# Reshaping an antibody's contacts with a *Streptomyces* cellulose-binding domain

Tryptophan gives this site its character: a loop of the target offers one as a broad, flat aromatic surface, with charged and small polar residues around it. The target is a cellulose-binding domain-containing protein from *Streptomyces*, and the binder is an antibody Fv with a heavy chain (HC) and a light chain (LC). Every structure and every binding effect below is computed, not measured.

Target: MVGLASPAEAATSATATYAKVSDWGTGFEGKWTVKNTGTTSLASWTVEWDFPSGTSVTSAWDADVTSSGTHWTAKNKSWNGTLAPGASVSFGFNGAGPGAPSGCKLNGGSCDGGSVPGDNPPSAPAVPYTHPPLP

Starting design: VH: QVQLQESGPGLVKPSETLSLTCTVSGGSMDPDSDRFTWIRQSPGKGLEWIGHIPQLTVKFYNPSLKSRLTISIDTSKTQFSLKLSSVTAADTAIYYCVRDDRAYRAWIWGQGTMVTVSS VL: DIQMTQSPSSLSASVGDRVTITCQASQDIIDSLNWYQQKPGKAPKLLIYDASRLHTGVPSRFSGSGSGTDFTFTISSLQPEDIATYFCQHTLNIQWAFGGGTKVEIK

Computed backbone of the complex, before any changes:
């Protein structure tokens, strides 16, 4: 009898909550807080949302933020993805443009405290990105 | 490691302009992700926010100081500056520059510089 | 603009005592509040950010709690090196403000 592999990341209850922390007209600071409201650990997190056209993230911290059109994705860093029951983590960003997030998803599930996968959803294949060499 | 150092005259006469420079050493300055702030502290008034640059071309001033105040940033010299015109004894304080690097949760204060306004 | 009311203005306690300091904001600031320690002749040092999050390298005897308008800073077991003045600061919006400070002394 071979022991079972580690279980897949079990679902848990979790929330992702947005707040605009500051607004200076030409830019703003937004903040997402992910909280594990369930009884099993969250192994990793991905938050997704839509901004209206003309609103964007211009810099971010404590998450890897990417976009495709008006759809935005934030994934945990290597050091902040695991959340024990009751724990929370935040990431933030500077943004530009009017509007607020909509269509929030947390690990592909709802952001309002329902069941979510305990791990990030599979990523789409990465599009190669290279910077020009610095002088 | 990143350090901030304020410099400028310690004594300024009433009605003149107080001019201070904050020099950032031990790292680079990125005005698009770093936020720079002037704060002062006096025995009677405690800590008072003077103004900050949350973004390269955007400046916000304490309304009580706005008419006399200019702050600026020079990324090529790694410097953040303060000018306060028409000073009075009420402007006597220790002046601090502060770097708020949200990406690394680094709230770094300079050591402060005492400025006395006296004839 | 948002005003911060900090209390008490001073306190004396014995080594090992639990110390509690409060700040009240005049408006809802969510969790956008920092706590600082300032020793004589030194610049303030960040201890707590976002109301409850411990800054790197800060001892675990320091903690913060609260949201909205009412915030609490606690030293669970006062040590001799904790003699200092403590300040709260809100960080919501562009116009920041500090509490009046709390001077902590050892009896």
């Amino acid at each position: 009898m071979v022991g079972l592999a580690s279980p897949a990341e079990a679902a848990t209850s979790a929330t992702a909550t947005y707040a605009k922390v500051s607004d200076w007209g030409t830019g703003f600071e937004g903040k997402w807080t992910v909280k594990n409201t369930g009884t099993t650990s969250l192994a990793s997190w991905t938050v997704e949302w839509d901004f209206p056209s003309g609103t964007s993230v211009t810099s971010a911290w404590d998450a890897d933020v990417t976009s495709s059109g008006t759809h935005w994705t934030a994934k945990n860093k290597s050091w902040n993805g695991t959340l024990a029951p009751g724990a929370s983590v935040s990431f933030g960003f500077n943004g530009a443009g009017p509007g607020a997030p909509s269509g929030c998803k947390l690990n592909g599930g709802s952001c309002d405290g329902g069941s979510v996968p305990g791990d990030n959803p599979p990523s789409a294949p990465a599009v190669p990105y290279t910077h020009p060499p610095l002088p | 490691q990143v350090q901030l150092q304020e410099s400028g005259p310690g004594l300024v006469k009433p009605s003149e302009t107080l001019s201070l420079t904050c020099t950032v050493s031990g790292g680079s300055m990125d005005p698009d992700s770093d936020r720079f702030t002037w704060i002062r502290q006096s025995p009677g008034k405690g800590l008072e926010w003077i103004g900050h640059i949350p973004q390269l071309t955007v400046k916000f001033y304490n309304p009580s100081l706005k008419s006399r105040l200019t702050i600026s940033i020079d990324t090529s010299k790694t410097q953040f500056s303060l000018k306060l015109s028409s000073v009075t004894a009420a402007d006597t304080a220790i002046y601090y520059c502060v770097r708020d690097d949200r990406a690394y949760r680094a709230w770094i204060w300079g050591q402060g510089t005492m400025v006395t306004v006296s004839s | 603009d948002i005003q911060m009311t900090q209390s008490p203005s001073s306190l004396s306690a014995s080594v090992g005592d639990r110390v509690t300091i409060t700040c009240q904001a005049s408006q809802d600031i969510i969790d956008s509040l920092n706590w600082y320690q300032q020793k004589p002749g030194k610049a303030p040092k960040l201890l707590i950010y976002d109301a409850s999050r411990l800054h790197t390298g800060v001892p675990s005897r320091f903690s913060g709690s609260g949201s909205g308008t009412d915030f609490t800073f606690t030293i669970s077991s006062l040590q001799p090196e904790d003699i200092a003045t403590y300040f709260c600061q809100h960080t919501l919006n562009i116009q920041w403000a500090f509490g009046g400070g709390t001077k902590v002394e050892i009896k």

Numbering runs sequentially along each chain. The tryptophan is target W24, and in the starting model HC P54, V58 and F60 and LC I94 all lie against it. HC R35 and R102 form salt bridges with target E29, and HC R105 forms one with target D62. LC D31 and D50 do the same with target K31.

Each mutant is compared with the template, the best design so far. Try to guess each answer before reading it.

## HC S33I

Q: In CDR-H1, what happens when the small polar S33 becomes the larger, greasy I33?

A: The mutant comes out ahead in the prediction, so I33 joins the template. S33 has no steady contact with the target, while I33 lightly reaches target S59 and N94. The extra nonpolar surface probably helps. HC Q55 also gains an H-bond to target T26, though LC I94 leaves W24.

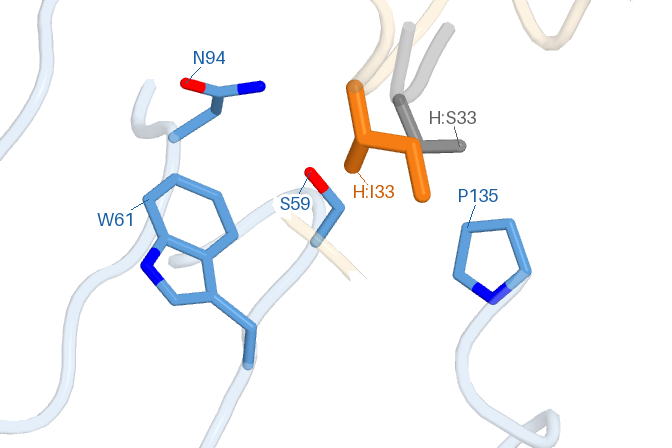
Close-up of HC S33I with target S59, W61, N94 and P135: old side chain gray, new one orange, target residues blue. These views use one predicted model apiece and draw its polar contacts as dashes; the description keeps to bonds found in a majority of the models.

## HC F60V + HC A103I + LC R53T

Q: What if F60 (CDR-H2) becomes valine, A103 (CDR-H3) isoleucine and LC R53 (CDR-L2) threonine?

A: This mutant is less likely to bind, by the model, and the template stays. F60 lies against target W24, but V60 only grazes it, perhaps because valine is smaller and not aromatic. I103 adds a slight touch on target D62, and T53 loses a faint one on S90. The pose shifts, and HC R35 loses its H-bond to target N94. The three mutations can't be separated.

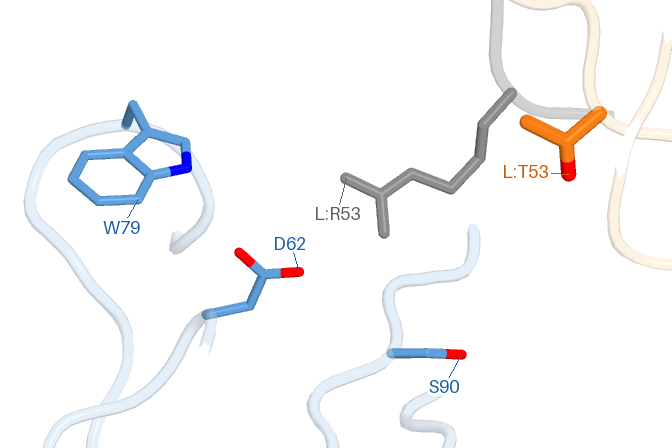
Close-up of LC R53T with target D62, W79 and S90.

## LC I94N

Q: In CDR-L3, how does swapping greasy I94 for polar N94 turn out?

A: Predicted affinity is higher, and N94 enters the template. I94 only brushes target S22 and D23, whereas N94 H-bonds to S22. A polar side chain plausibly suits this serine better. The pose shifts at some cost: HC R35 loses its salt bridge with target E29, and HC P54 loses W24.

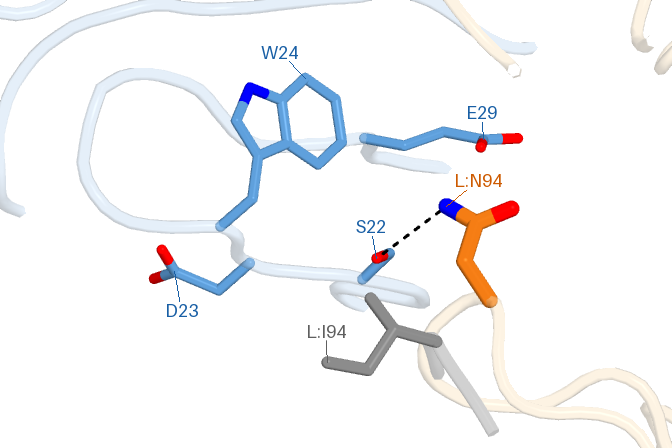
Close-up of LC I94N with target S22, D23, W24 and E29.

## HC P54F + HC A103S

Q: What do an aromatic F54 in CDR-H2 and a small polar S103 in CDR-H3 do together?

A: The model gives a predicted gain, and both mutations are kept. P54 has no steady contact in the current template, while F54 settles against target W24, a likely pairing of aromatic with aromatic. S103 touches target W61 more lightly than A103 does. As the pose shifts, HC R35 regains its salt bridge with E29, so F54 can't take all the credit.

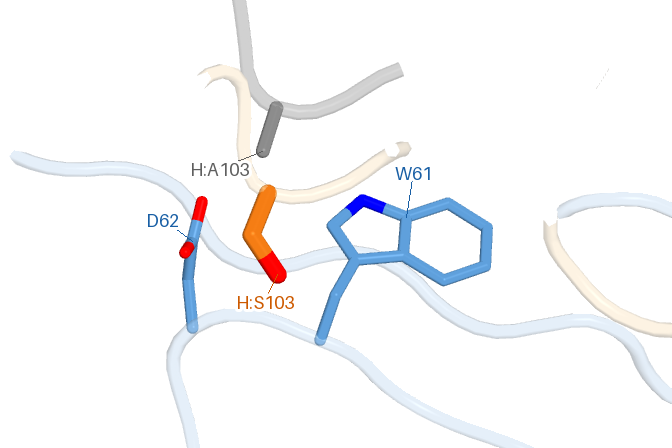
Close-up of HC A103S with target W61 and D62.

## HC F60Y + HC S103N + LC R53Y

Q: F60 becomes tyrosine, S103 asparagine and LC R53 tyrosine. Do the larger or more polar side chains pay off?

A: No: there is a large predicted loss, and the template stays. Yet Y60 keeps its place on target W24 and adds an H-bond to S22, while LC Y53 H-bonds to the backbone of S88 and rests on S88 and V89. On the other side, LC L92 leaves target V21 and LC N94 loses an H-bond to E29. These contacts don't explain so large a drop.

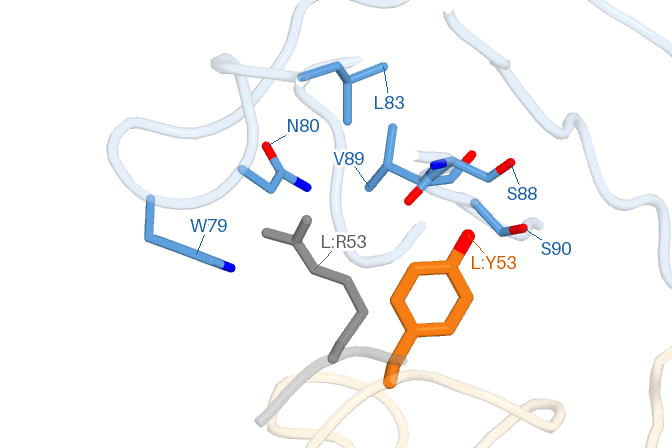
Close-up of LC R53Y with target W79, N80, L83, S88, V89 and S90.

## HC F54D + LC I30A

Q: What follows when F54 becomes a charged aspartate and LC I30 (CDR-L1) is cut back to alanine?

A: The mutant falls behind in the prediction and is set aside. F54 loses its contact with target W24, and I30 its contact with K31; neither replacement makes a steady one. Aspartate probably can't stand in for an aromatic ring against tryptophan, but the pose also shifts and the two mutations are tested together.

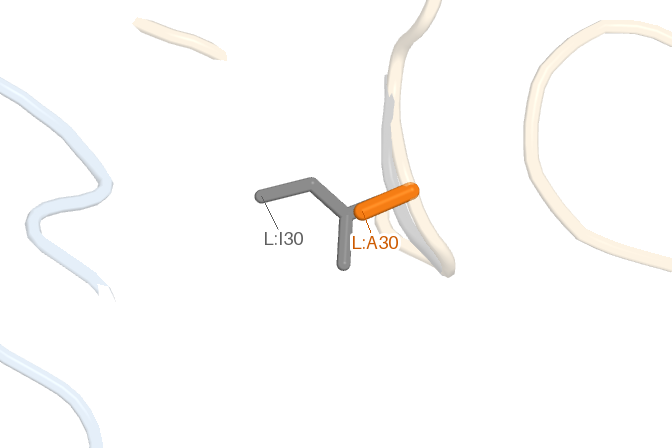
Close-up of LC I30A, with the old binder laid onto the new pose and no target residue near enough to be drawn.

## LC I30M + LC N93Y

Q: Can a longer M30 and an aromatic Y93 add useful contact along the light chain?

A: Predicted affinity is about the same, so the template is unchanged. M30 keeps I30's contact with target K31 and adds A19. Y93 keeps the backbone H-bonds with target V21 and lays its side chain there too. Why this extra contact brings no gain isn't clear from the model.

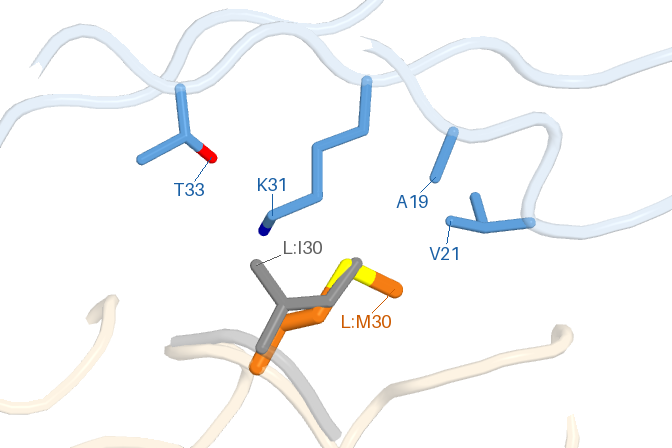
Close-up of LC I30M with target A19, V21, K31 and T33.

## LC L92Q

Q: How does the model respond when greasy L92, in CDR-L3, becomes polar Q92?

A: It sees next to no difference, and the template stays. L92 rests against target V21, and Q92 makes no steady contact. Neighbouring LC N93 gains an H-bond to target S22, which may offset the loss.

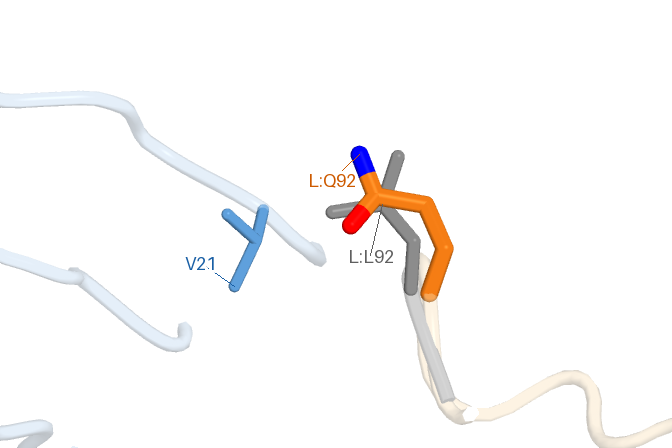
Close-up of LC L92Q with target V21.

## HC R102Y

Q: In CDR-H3, what does trading the positive R102 for a neutral, aromatic Y102 do?

A: The prediction hardly moves, and R102 stays. Y102 gives up the salt bridge with target E29 but still lies against W61. HC R35 keeps its own salt bridge with E29, so that charge remains answered, which may be why the loss is tolerated.

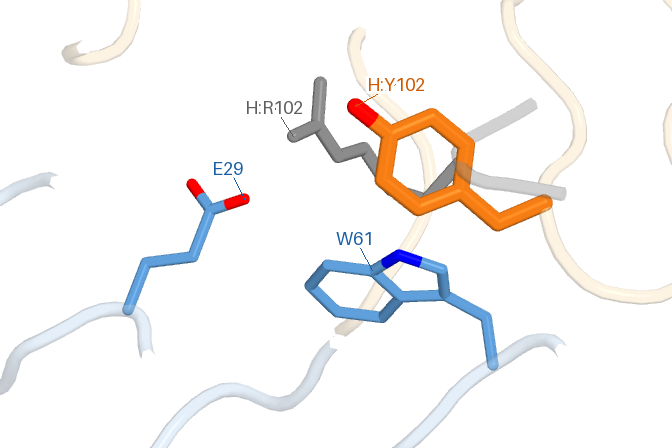
Close-up of HC R102Y with target E29 and W61.

## HC I33V + LC D31Y

Q: I33 is trimmed to valine, and LC D31 (CDR-L1) becomes tyrosine. Better or worse?

A: Worse: the pair is less likely to bind, by the model, and is dropped. V33 keeps target W61 but loses S59. D31 has a salt bridge with target K31 and an H-bond to S90; Y31 lies against T33 instead. A neutral tyrosine can't replace the charge pairing with lysine, a likely part of the loss, though the mutations aren't separated.

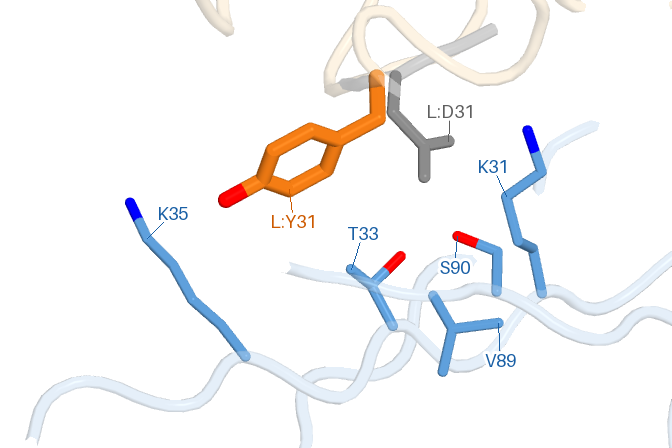
Close-up of LC D31Y with target K31, T33, K35, V89 and S90.

## LC R53V + LC H55Q + LC N93G

Q: Two CDR-L2 mutations, R53V and H55Q, join N93G in CDR-L3. What is their combined effect?

A: The mutant comes out ahead in the prediction, and all three become part of the template. R53 makes only faint contacts and V53 none that are steady; position 55 has none before or after. G93 swaps backbone H-bonds with target V21 for light touches on V21, S22 and E29. Elsewhere, HC R35 gains an H-bond to target N94, and HC R105 lies closer against D62. The contacts don't show which mutation matters.

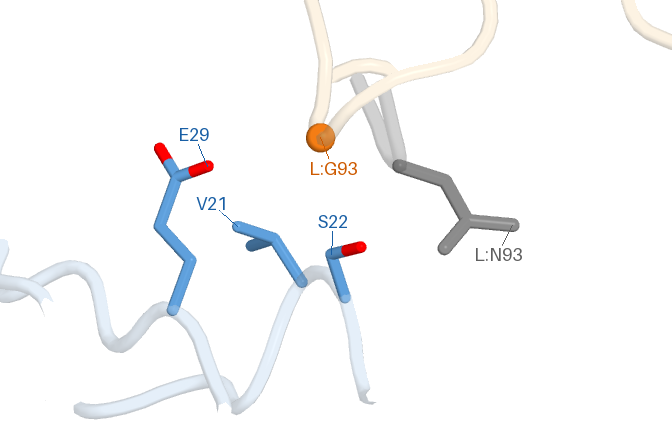
Close-up of LC N93G with target V21, S22 and E29.

## HC F60L + LC D31Y + LC Y49I

Q: What if F60 becomes leucine, LC D31 tyrosine and the framework residue LC Y49 isoleucine?

A: Predicted affinity is lower, and the template holds. L60 only skims target S22 and W24, perhaps because it lacks an aromatic ring. Y31 trades the K31 salt bridge for contact with T17 and T33, and I49 has only a faint touch on S90. The pose shifts, and LC D50 picks up a salt bridge with K31, but HC Q55 loses its H-bond to W24. No single mutation can be blamed.

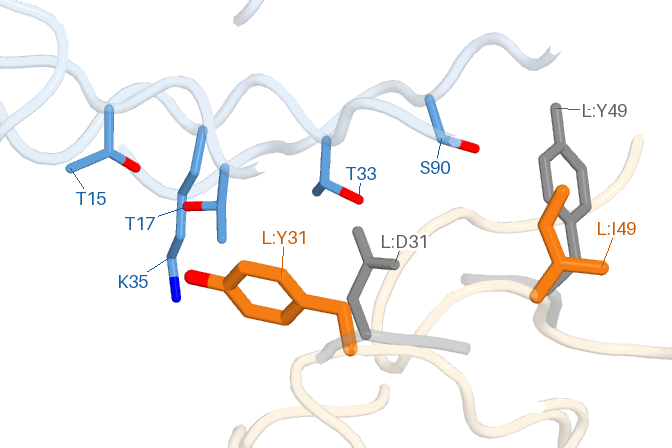
Close-up of LC D31Y and LC Y49I with target T15, T17, T33, K35 and S90, the old binder laid onto the new pose.

## HC I33D + HC R105L + LC D50L

Q: This mutant puts a charge at HC 33 and removes one each from HC 105 (CDR-H3) and LC 50 (CDR-L2). How does it fare?

A: It falls far behind in the prediction, and the template stays. I33 sits against target S59 and W61; D33 only grazes S59. L105 still touches target D62 but can't form R105's salt bridge, a probable cost. L50 removes a negative charge near D62, which might have helped, yet the combination still loses heavily.

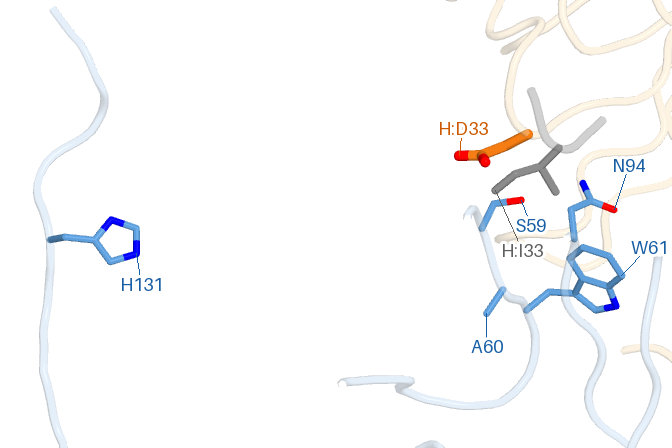
Close-up of HC I33D with target S59, A60, W61, N94 and H131.

## LC S32F

Q: In CDR-L1, does a big aromatic F32 improve on small, polar S32?

A: It comes out behind in the prediction, so S32 remains. S32 H-bonds to target K31, while F32 spreads over A19, V21 and K31. LC D50 gains a salt bridge with K31, but HC Q55 loses its H-bond to W24. The pose shifts, possibly to make room for the bulkier side chain.

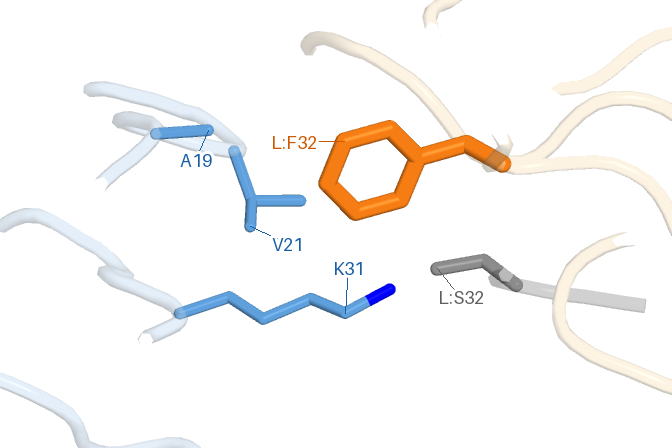
Close-up of LC S32F with target A19, V21 and K31.

## HC I33V + HC R102I

Q: V33 returns, now beside a nonpolar I102. What does the model make of the pair?

A: It reports a large predicted loss, and neither mutation is kept. V33 has no steady contact here. I102 stays against target W61 but can't form R102's salt bridge with E29. The pose shifts and HC R35 loses its E29 salt bridge too, leaving that negative charge without either arginine, a likely reason for the drop.

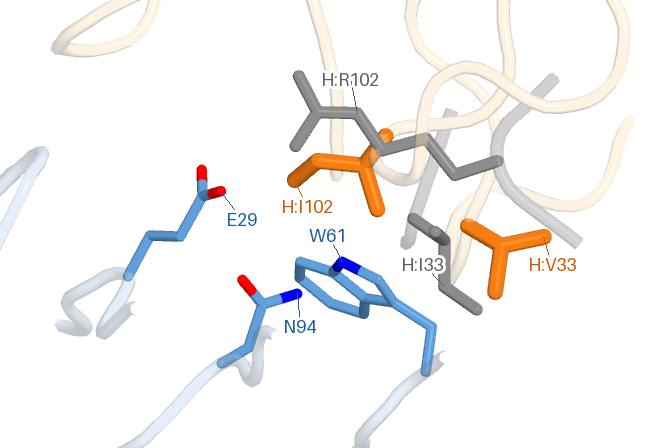
Close-up of HC R102I and HC I33V with target E29, W61 and N94, the old binder laid onto the new pose.

## HC D32Y

Q: What does replacing the negative D32 of CDR-H1 with aromatic Y32 change?

A: Almost nothing in predicted affinity, so the template keeps D32. D32 H-bonds to target S59 and, through its backbone, to N94; Y32 only skims N94. The contacts don't explain why losing both H-bonds costs so little.

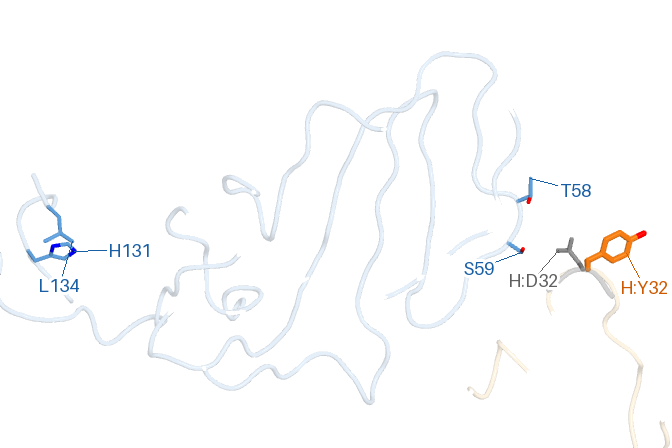
Close-up of HC D32Y with target T58, S59, H131 and L134.

## The final design

The best design overall is the template set by LC R53V + LC H55Q + LC N93G. It also carries HC S33I, P54F and A103S and LC I94N, and it is far ahead of the starting design in the prediction.

Final design: VH: QVQLQESGPGLVKPSETLSLTCTVSGGSMDPDIDRFTWIRQSPGKGLEWIGHIFQLTVKFYNPSLKSRLTISIDTSKTQFSLKLSSVTAADTAIYYCVRDDRSYRAWIWGQGTMVTVSS VL: DIQMTQSPSSLSASVGDRVTITCQASQDIIDSLNWYQQKPGKAPKLLIYDASVLQTGVPSRFSGSGSGTDFTFTISSLQPEDIATYFCQHTLGNQWAFGGGTKVEIK

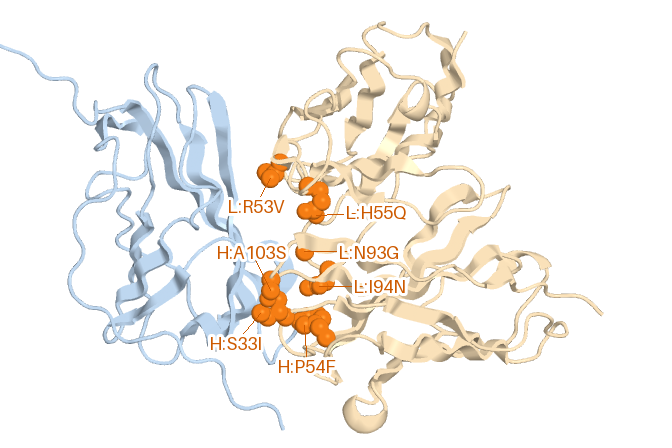
The whole final complex, with target pale blue, binder pale orange and the side chains that differ from the start as orange spheres.

## What this target wants from a binder

The predictions favor aromatic side chains against target W24. F60 is the one to keep: valine, leucine and even tyrosine appear only in mutants that lose. F54 arrives in a gain, and aspartate there in a loss, though always with other mutations.

At HC 33 they favor isoleucine. It beats serine on its own, while valine and aspartate appear only in losing combinations.

Charges should answer charges. Target E29 wants at least one well-placed arginine: R102 can become tyrosine at little cost while R35 holds on. R105 suits target D62, and LC D31 suits K31, though their replacements were tested only in combinations.

On the light chain, N94 suits target S22, and a small S32 is favored over bulky phenylalanine. LC 92 and HC 32 look more forgiving.

Avoid trading F60 away, leaving E29 unpaired, or counting contacts as proof: several mutants gain contacts without any predicted gain.